# Swapping side chains on a nanobody against ribosomal protein bL21

A glutamate projects from a strand at the center of this site, flanked in sequence by a valine and a phenylalanine. It belongs to the target, large ribosomal subunit protein bL21 from Chitinophagaceae. Every structure and binding outcome here is computed, not measured.

Target sequence: MFAVVTIAGQQFRVAKNDELYVHRLSGNEGDKVEFSDVLMTGTDSTIAVGSTVKAVIKAEIVSHEKGDKVLIFKKKRRKGYQKLNGHRQSLTKIKILDIA

Starting nanobody: QVQLQESGGGLVQAGGSLRLSCAASGHTFSIKYMGWFRQAPGKEREFVGAINWEKGSTSYADSVKDRFTISRDNAKNTVYLEMNNLKPEDTAVYYCAAETRNDYIINRADEYDYWGQGTQVTVSS

The predicted pose of the binder on its target:
Amino acid sequence: MFAVVTIAGQQFRVAKNDELYVHRLSGNEGDKVEFSDVLMTGTDSTIAVGSTVKAVIKAEIVSHEKGDKVLIFKKKRRKGYQKLNGHRQSLTKIKILDIA
Amino acid sequence: QVQLQESGGGLVQAGGSLRLSCAASGHTFSIKYMGWFRQAPGKEREFVGAINWEKGSTSYADSVKDRFTISRDNAKNTVYLEMNNLKPEDTAVYYCAAETRNDYIINRADEYDYWGQGTQVTVSS
């Protein structure tokens, strides 16, 4: 079974035992979390969509991490020299425990 | 604001069953999750289980899984905790709580905004 779910403003296709990175969530490693904004669920033979979807995504917070550094050119560039500022997204790694 | 009132606690012998009720009133449309917690003397409040208000999906602490069942009566704005095969270690004050902030953490007491007064459950051996 898979589901399409909104987590922290982004949509993900998930299945049981998947691990994925989402935008930073509150909470600590090991906390149980549930996401109820489920847009669809499906199996090999069936698909459910829309407001009749009753499943929730049950997951666990694995870790909080920073993503890859994104380089941004500074607007205060001087002739012959420029300063690069890094920005890294705050991410949370979650493990999908169940779709029910 | 939401008001919660537990009922149904009491004394029961080990192996017995008991059903607790939690009646919700006030702004019940704001409830996202209803949770059950318990606190034994000298211990911290412990998560028992929760139910998604809209969807009816339930989750339980490992210690009570397969023995406890949470359900909701939509017409009465009431959730139930059906406790079966009770053990002396289940003795505690049981609280219902409502989560209204659209948070996704369901098993921590500090995520719940409204609390009932609690009902005593005592399991004798």

Numbering runs sequentially along each chain, without an antibody scheme. The glutamate is target Glu34, and all three of the nanobody's binding loops, CDR1 to CDR3, reach it. Each trial changes the current lead, initially the starting nanobody.

## Trial 1: Ile106 to Val

Ile106 in CDR3 rests against target Glu34. With valine, predicted affinity decreases. The contact survives, but a side chain one carbon shorter probably covers less surface.

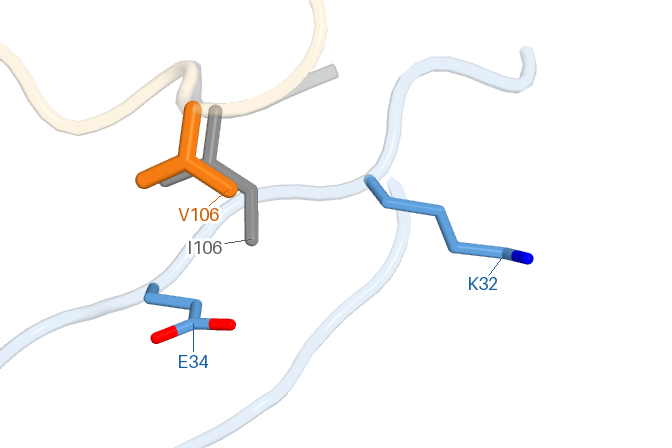
Ile106 to Val near target Lys32 and Glu34, with the old side chain gray, the new one orange and target residues blue. Throughout, dashed lines are the polar contacts of just the one model drawn; a bond that most other predictions lack is treated as absent in the text.

## Trial 2: Ser59 to Asn, Ile105 to Arg, Ile106 to Val

Ser59 in CDR2 hydrogen-bonds to target Glu34 and Lys58. In CDR3, Ile105 grazes the target around Val33, and Ile106 leans on Glu34. The variant is predicted to bind far worse. No reliable pose emerges, so the cause remains open.

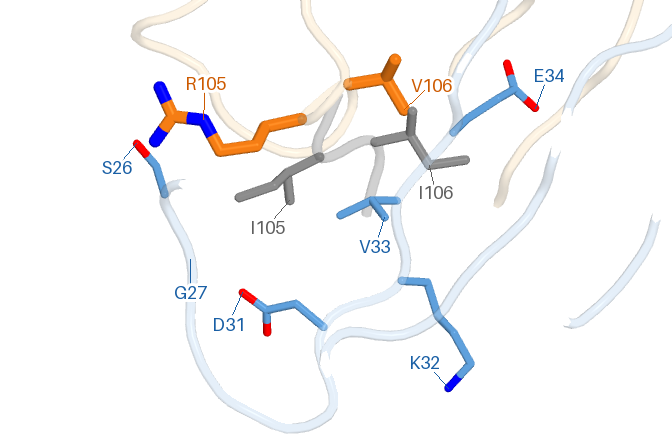
Ile105 to Arg and Ile106 to Val beside target Asp31 through Glu34.

## Trial 3: Lys55 to Thr, Ser57 to Ala, Asn107 to Leu

In CDR2, Lys55 hydrogen-bonds to the backbone of target Ser36, Val53 and Ala55, while Ser57 meets target Val56. Asn107 in CDR3 brushes target Lys32. Predicted affinity decreases sharply. All three swaps remove polar groups, but the pose is too uncertain to show which matters.

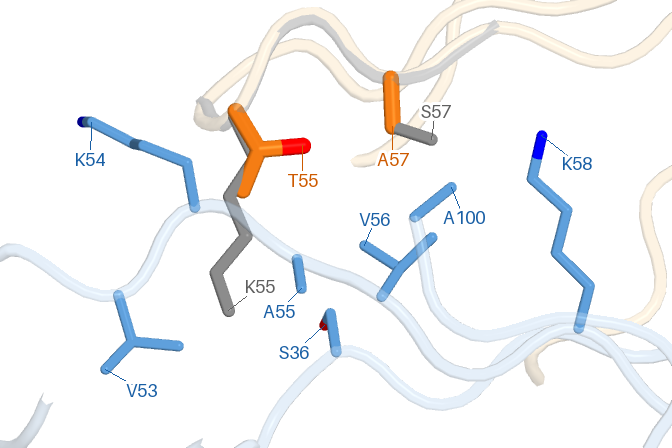
Lys55 to Thr and Ser57 to Ala, laid onto the earlier pose near target Val53 through Val56.

## Trial 4: Ser57 to Gly, Ile106 to Val, Asn107 to Ala

These swaps trim side chains that lie, respectively, against target Val56, against Glu34 and just within reach of Lys32. A much weaker binder is expected. Small packing losses may add up, though there is no dependable pose to check.

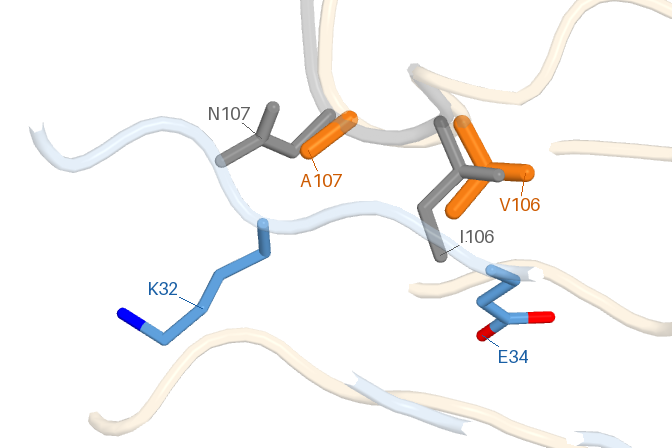
Ile106 to Val and Asn107 to Ala near target Lys32 and Glu34.

## Trial 5: Tyr104 to Arg, Ile106 to Val, Asn107 to Arg

Tyr104 in CDR3 nestles against target Leu25, Ser26, Val33 and Phe35, hydrogen-bonds to Ser26 and pairs backbones with Glu34. Ile106 and Asn107 adjoin target Glu34 and Lys32. Predicted affinity decreases steeply, leaving no trustworthy pose. Placing a charge on that largely hydrophobic patch is one possible cause.

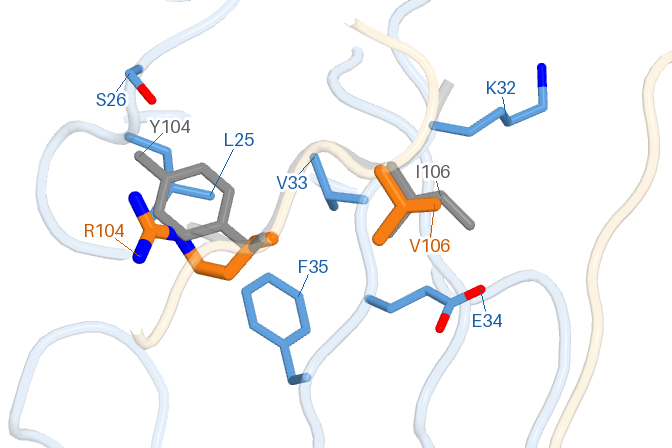
Tyr104 to Arg and Ile106 to Val with target Leu25, Val33, Glu34 and Phe35.

## Trial 6: Tyr104 to Val, Ile106 to Asn, Asn107 to Tyr

Tyr104 covers the target's hydrophobic patch, Ile106 meets target Glu34, and Asn107 skims target Lys32. This combination is predicted to bind worse. Its placement is uncertain, but valine may be too short to replace the ring.

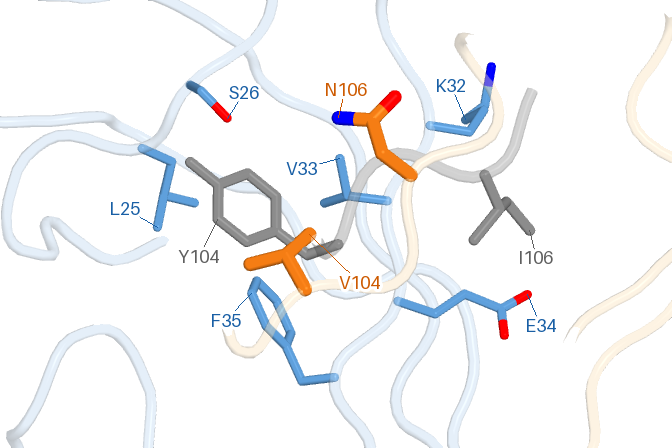
Tyr104 to Val and Ile106 to Asn with target Leu25, Val33, Glu34 and Phe35.

## Trial 7: Tyr33 to Leu, Ser57 to Asp, Tyr104 to Ala

Tyr33 in CDR1 lies against target Glu34 and hydrogen-bonds to it. Ser57 touches target Val56, and Tyr104 occupies the hydrophobic patch. The result is expected to be a far weaker binder, with no credible pose. Losing two aromatic contacts at once is a plausible reason.

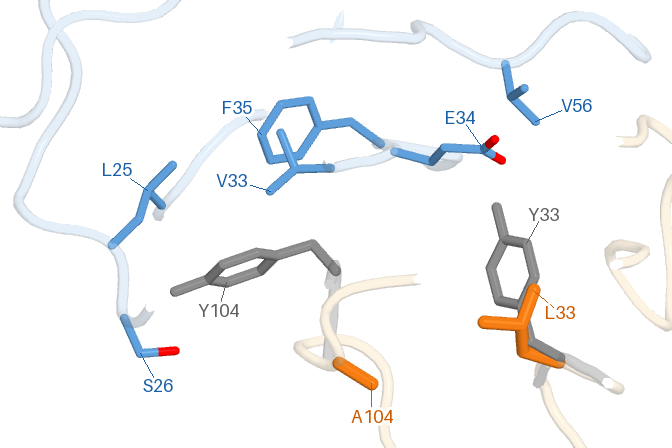
Tyr104 to Ala and Tyr33 to Leu, laid onto the earlier pose near target Leu25, Glu34 and Phe35.

## Trial 8: Ile105 to Val

Ile105 only grazes target Ser26, Gly27 and Asp31 through Val33. Predicted affinity increases, and this becomes the current lead. Valine settles against target Val33, Tyr104 trades its bonds to target Ser26 for one to the backbone of Ala8, and binder Asn52 gains a hydrogen bond to target Ser36. The smaller branched side chain may let CDR3 seat better.

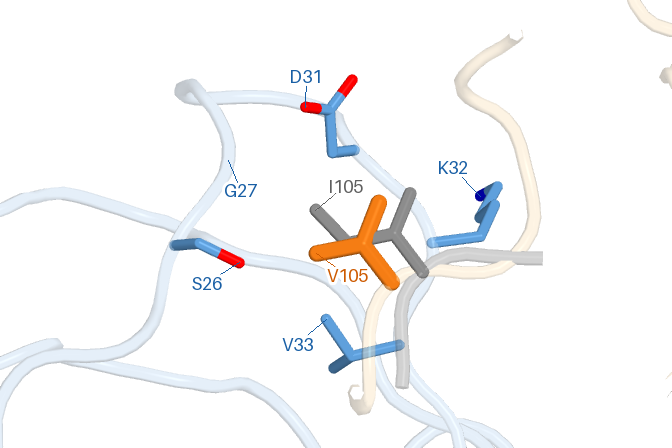
Ile105 to Val among target Ser26, Gly27, Asp31, Lys32 and Val33.

## Trial 9: Lys55 to Arg

Besides its three hydrogen bonds to the target backbone, Lys55 now rests on target Lys54 and Val56. The arginine variant is predicted to bind worse. It keeps all these contacts and adds a bond to the backbone of target Lys54, so the contacts do not explain the decline.

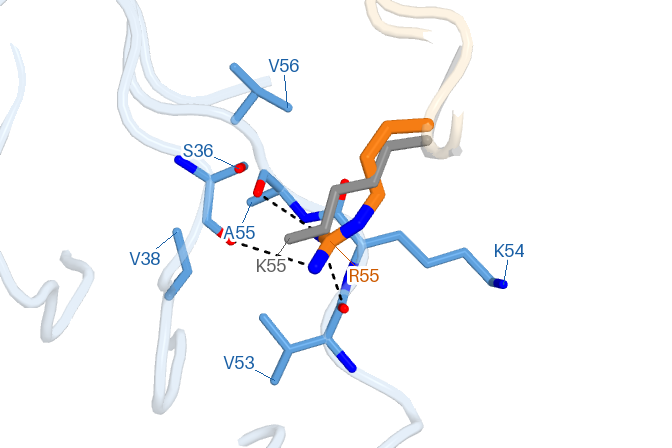
Lys55 to Arg near target Ser36 and Val53 through Val56.

## Trial 10: Tyr33 to Phe, Asn52 to Ile, Thr58 to Gly

Tyr33 hydrogen-bonds to target Glu34, Asn52 to target Ser36, and the backbone of Thr58 in CDR2 to target Lys58. Predicted affinity decreases greatly. The pose is unreliable, but neither phenylalanine nor isoleucine can supply the old side-chain hydrogen bonds, which may contribute.

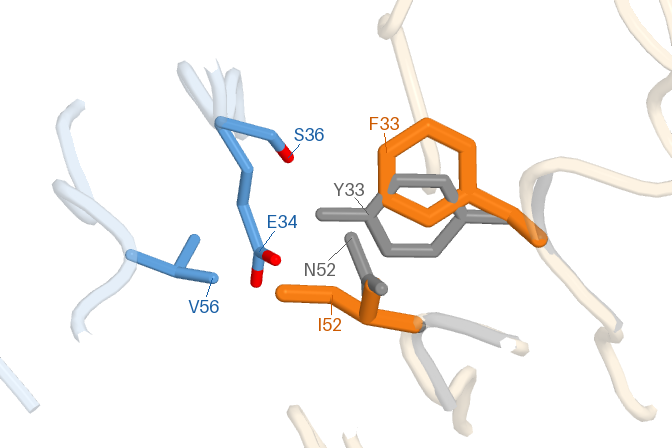
Tyr33 to Phe and Asn52 to Ile, laid onto the earlier pose near target Glu34 and Ser36.

## Trial 11: Lys55 to Arg, Glu99 to Lys, Asp103 to Thr

Lys55 holds the target loop around Ala55, whereas Glu99 and Asp103 in CDR3 make no lasting target contact. The variant is expected to be a stronger binder and takes over as the current lead.

Arg55 bonds to the backbone of target Lys54 and Ala55, and framework Phe47 now meets target Lys32. Lys99 and Thr103 still lack steady contacts. Since arginine alone lowers predicted affinity, the CDR3 swaps probably contribute, perhaps by reshaping the loop or easing repulsion from target Asp31 and Glu34.

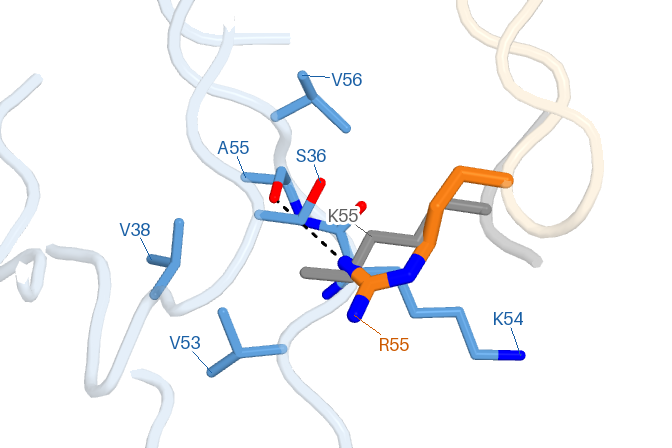
Lys55 to Arg alongside target Ser36 and Val53 through Val56.

## Trial 12: Arg55 to Ile, Ile106 to Val, Asn107 to Gln

Arg55 bonds to the target backbone at Lys54 and Ala55. Ile106 now pairs backbones with target Lys32 and touches both it and Glu34, while Asn107 hydrogen-bonds to target Asp31 and the Lys32 backbone. Predicted affinity is essentially unchanged, and the current lead stays.

The hydrogen bonds at 55 and 107 disappear, but packing on target Lys54 and Val56 and the backbone pairing persist. The lost bonds may be worth little, or the swaps may offset one another.

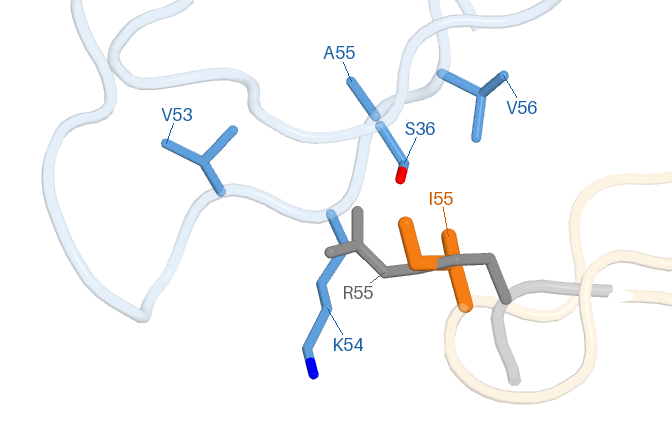
Arg55 to Ile near target Lys54, Ala55 and Val56.

## Trial 13: Arg55 to Thr

Arg55 lies along target Lys54 and Val56 while bonding to that loop's backbone. Threonine is predicted to bind about equally well and is not carried forward. It keeps only the Val56 contact, and binder Ser57 gains a hydrogen bond to target Lys58. A long, positive side chain seems dispensable here.

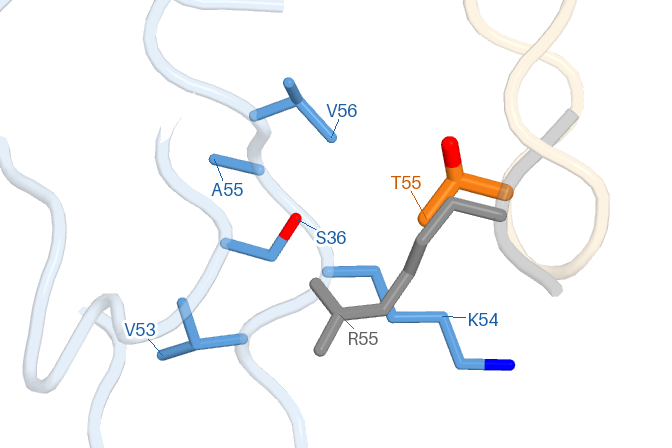
Arg55 to Thr near target Lys54, Ala55 and Val56.

## Trial 14: Thr103 to Tyr

Thr103 has no persistent target partner. With tyrosine, predicted affinity decreases markedly. The ring finds no partner either, and Arg55 even gains a bond to the backbone of target Val53. Contacts do not account for the loss, though extra bulk beside Tyr104 might distort CDR3.

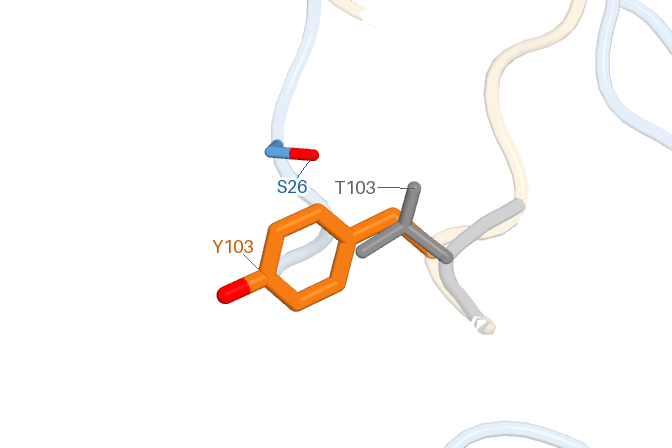
Thr103 to Tyr near target Ser26.

## Trial 15: Tyr33 to Phe, Tyr104 to Met

Tyr33 hydrogen-bonds to target Glu34, and Tyr104 to the backbone of target Ala8. A much weaker binder is expected. Both replacements keep the packing but lose these bonds. Binder Ser59 and Ile106 also release target Glu34, while Asn52 and Ser57 pick it up. The tyrosine hydroxyls likely help position the interface, though their separate shares are unknown.

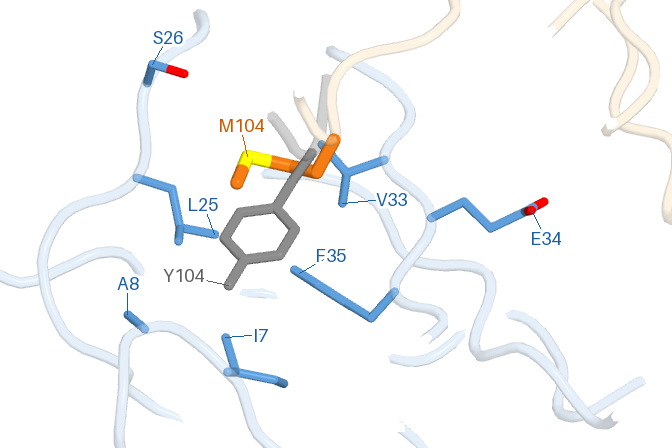
Tyr104 to Met with target Ala8, Leu25, Val33 and Phe35.

## Trial 16: Thr58 to Gly, Ser59 to Asn

The backbone of Thr58 bonds to target Lys58, and Ser59 bonds to target Glu34. The pair is predicted to bind better and becomes the current lead. Both bonds remain, and binder Ser57 eases off target Val56. No new contact explains the gain, but glycine's flexibility or asparagine's reach may improve the geometry.

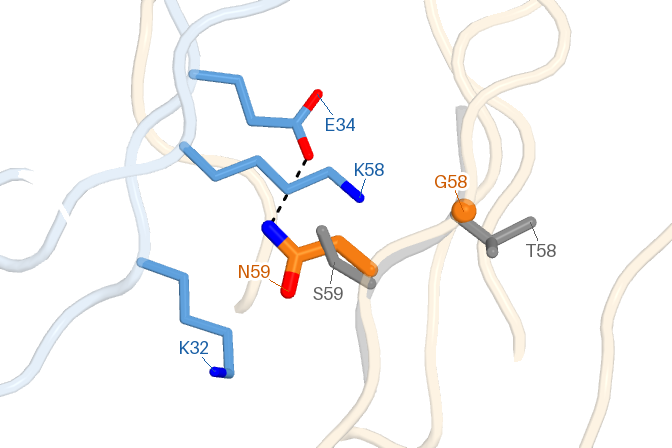
Ser59 to Asn and Thr58 to Gly near target Lys32, Glu34 and Lys58.

## Trial 17: Val105 to Ala

In the current lead, Val105 sits against target Asp31. Shortening it decreases predicted affinity substantially. Alanine merely brushes target Lys32 and Val33. With isoleucine also predicted to bind worse than valine, this position appears to need a close match in size.

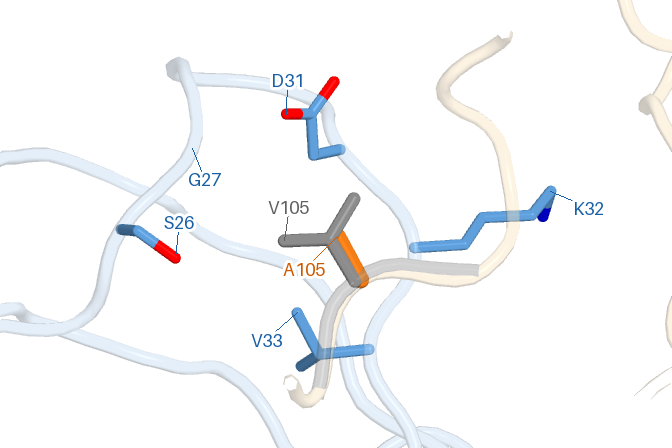
Val105 to Ala near target Asp31, Lys32 and Val33.

## Trial 18: Ser57 to Glu, Gly58 to Ser, Asn59 to Tyr

Ser57 skims target Val56 and Lys58, the Gly58 backbone bonds to that lysine, and Asn59 bonds to target Glu34. This variant is predicted to bind much worse.

Glu57 forms a salt bridge with target Lys58, and Tyr59 lies against Glu34 and Lys58. However, binder Asn52, Tyr60 and Ile106 lose their respective contacts with target Ser36, Lys32 and Glu34. The larger side chains may push the nanobody out of position.

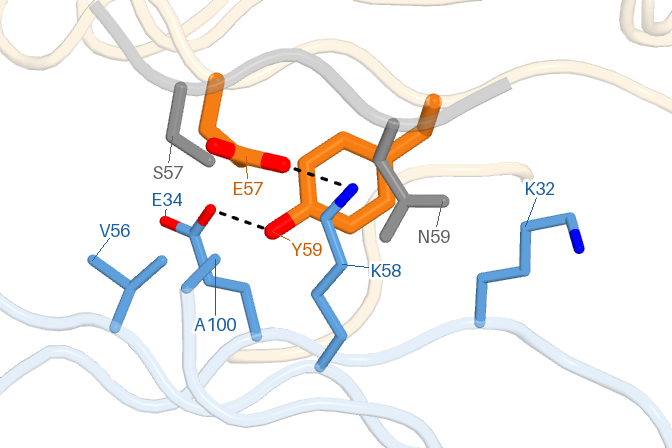
Asn59 to Tyr and Ser57 to Glu with target Glu34, Val56 and Lys58.

## Trial 19: Tyr104 to Arg

Tyr104 spans target Leu25, Val33 and Phe35 and bonds to the Ala8 backbone. On this swap, predicted affinity decreases heavily. Arginine retains Val33, Phe35 and the backbone pairing with Glu34, but loses Leu25 and Ala8, while binder Asn52 releases target Ser36. A flexible, charged chain seems a poor substitute for the ring and its hydroxyl.

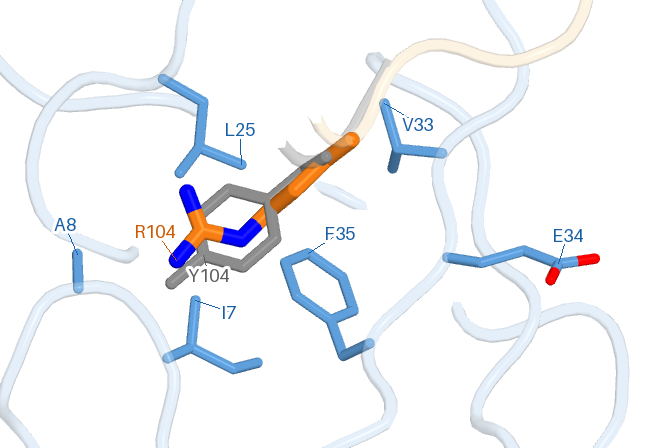
Tyr104 to Arg with target Ala8, Leu25, Val33 and Phe35.

## What the target wants from a binder

The best design comes from trial 16 and carries Lys55 to Arg, Thr58 to Gly, Ser59 to Asn, Glu99 to Lys, Asp103 to Thr and Ile105 to Val. It is predicted to bind far better than the start, with a confidently modelled interface.

Final nanobody: QVQLQESGGGLVQAGGSLRLSCAASGHTFSIKYMGWFRQAPGKEREFVGAINWERGSGNYADSVKDRFTISRDNAKNTVYLEMNNLKPEDTAVYYCAAKTRNTYVINRADEYDYWGQGTQVTVSS

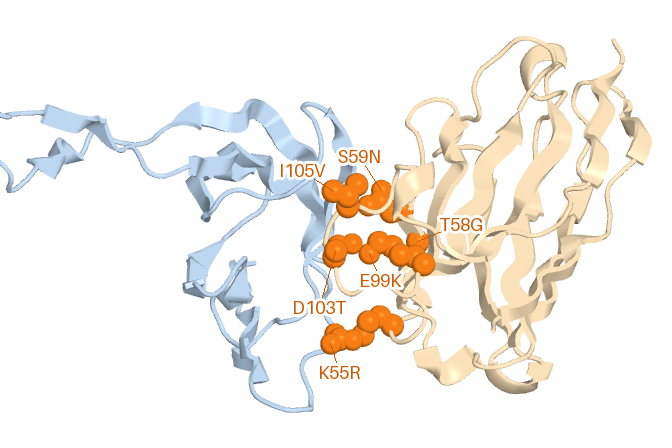
The final complex, with the target pale blue, the binder pale orange and side chains that differ from the start as orange spheres.

The predictions favor a CDR3 that pairs backbones with target Lys32 and Glu34. It needs tyrosine at 104 to cover target Leu25, Val33 and Phe35, and valine at 105, with isoleucine preferred at 106. Around target Glu34 and Ser36, they favor the hydrogen-bonding side chains of binder Tyr33, Asn52 and Asn59, the last paired with Gly58. Replacing the acids at 99 and 103 appears helpful, while position 55 tolerates varied chemistry.

They disfavor replacing Tyr104, shrinking 105 to alanine, placing a bulky ring at 103 and enlarging 57 through 59 together, even when that adds a salt bridge.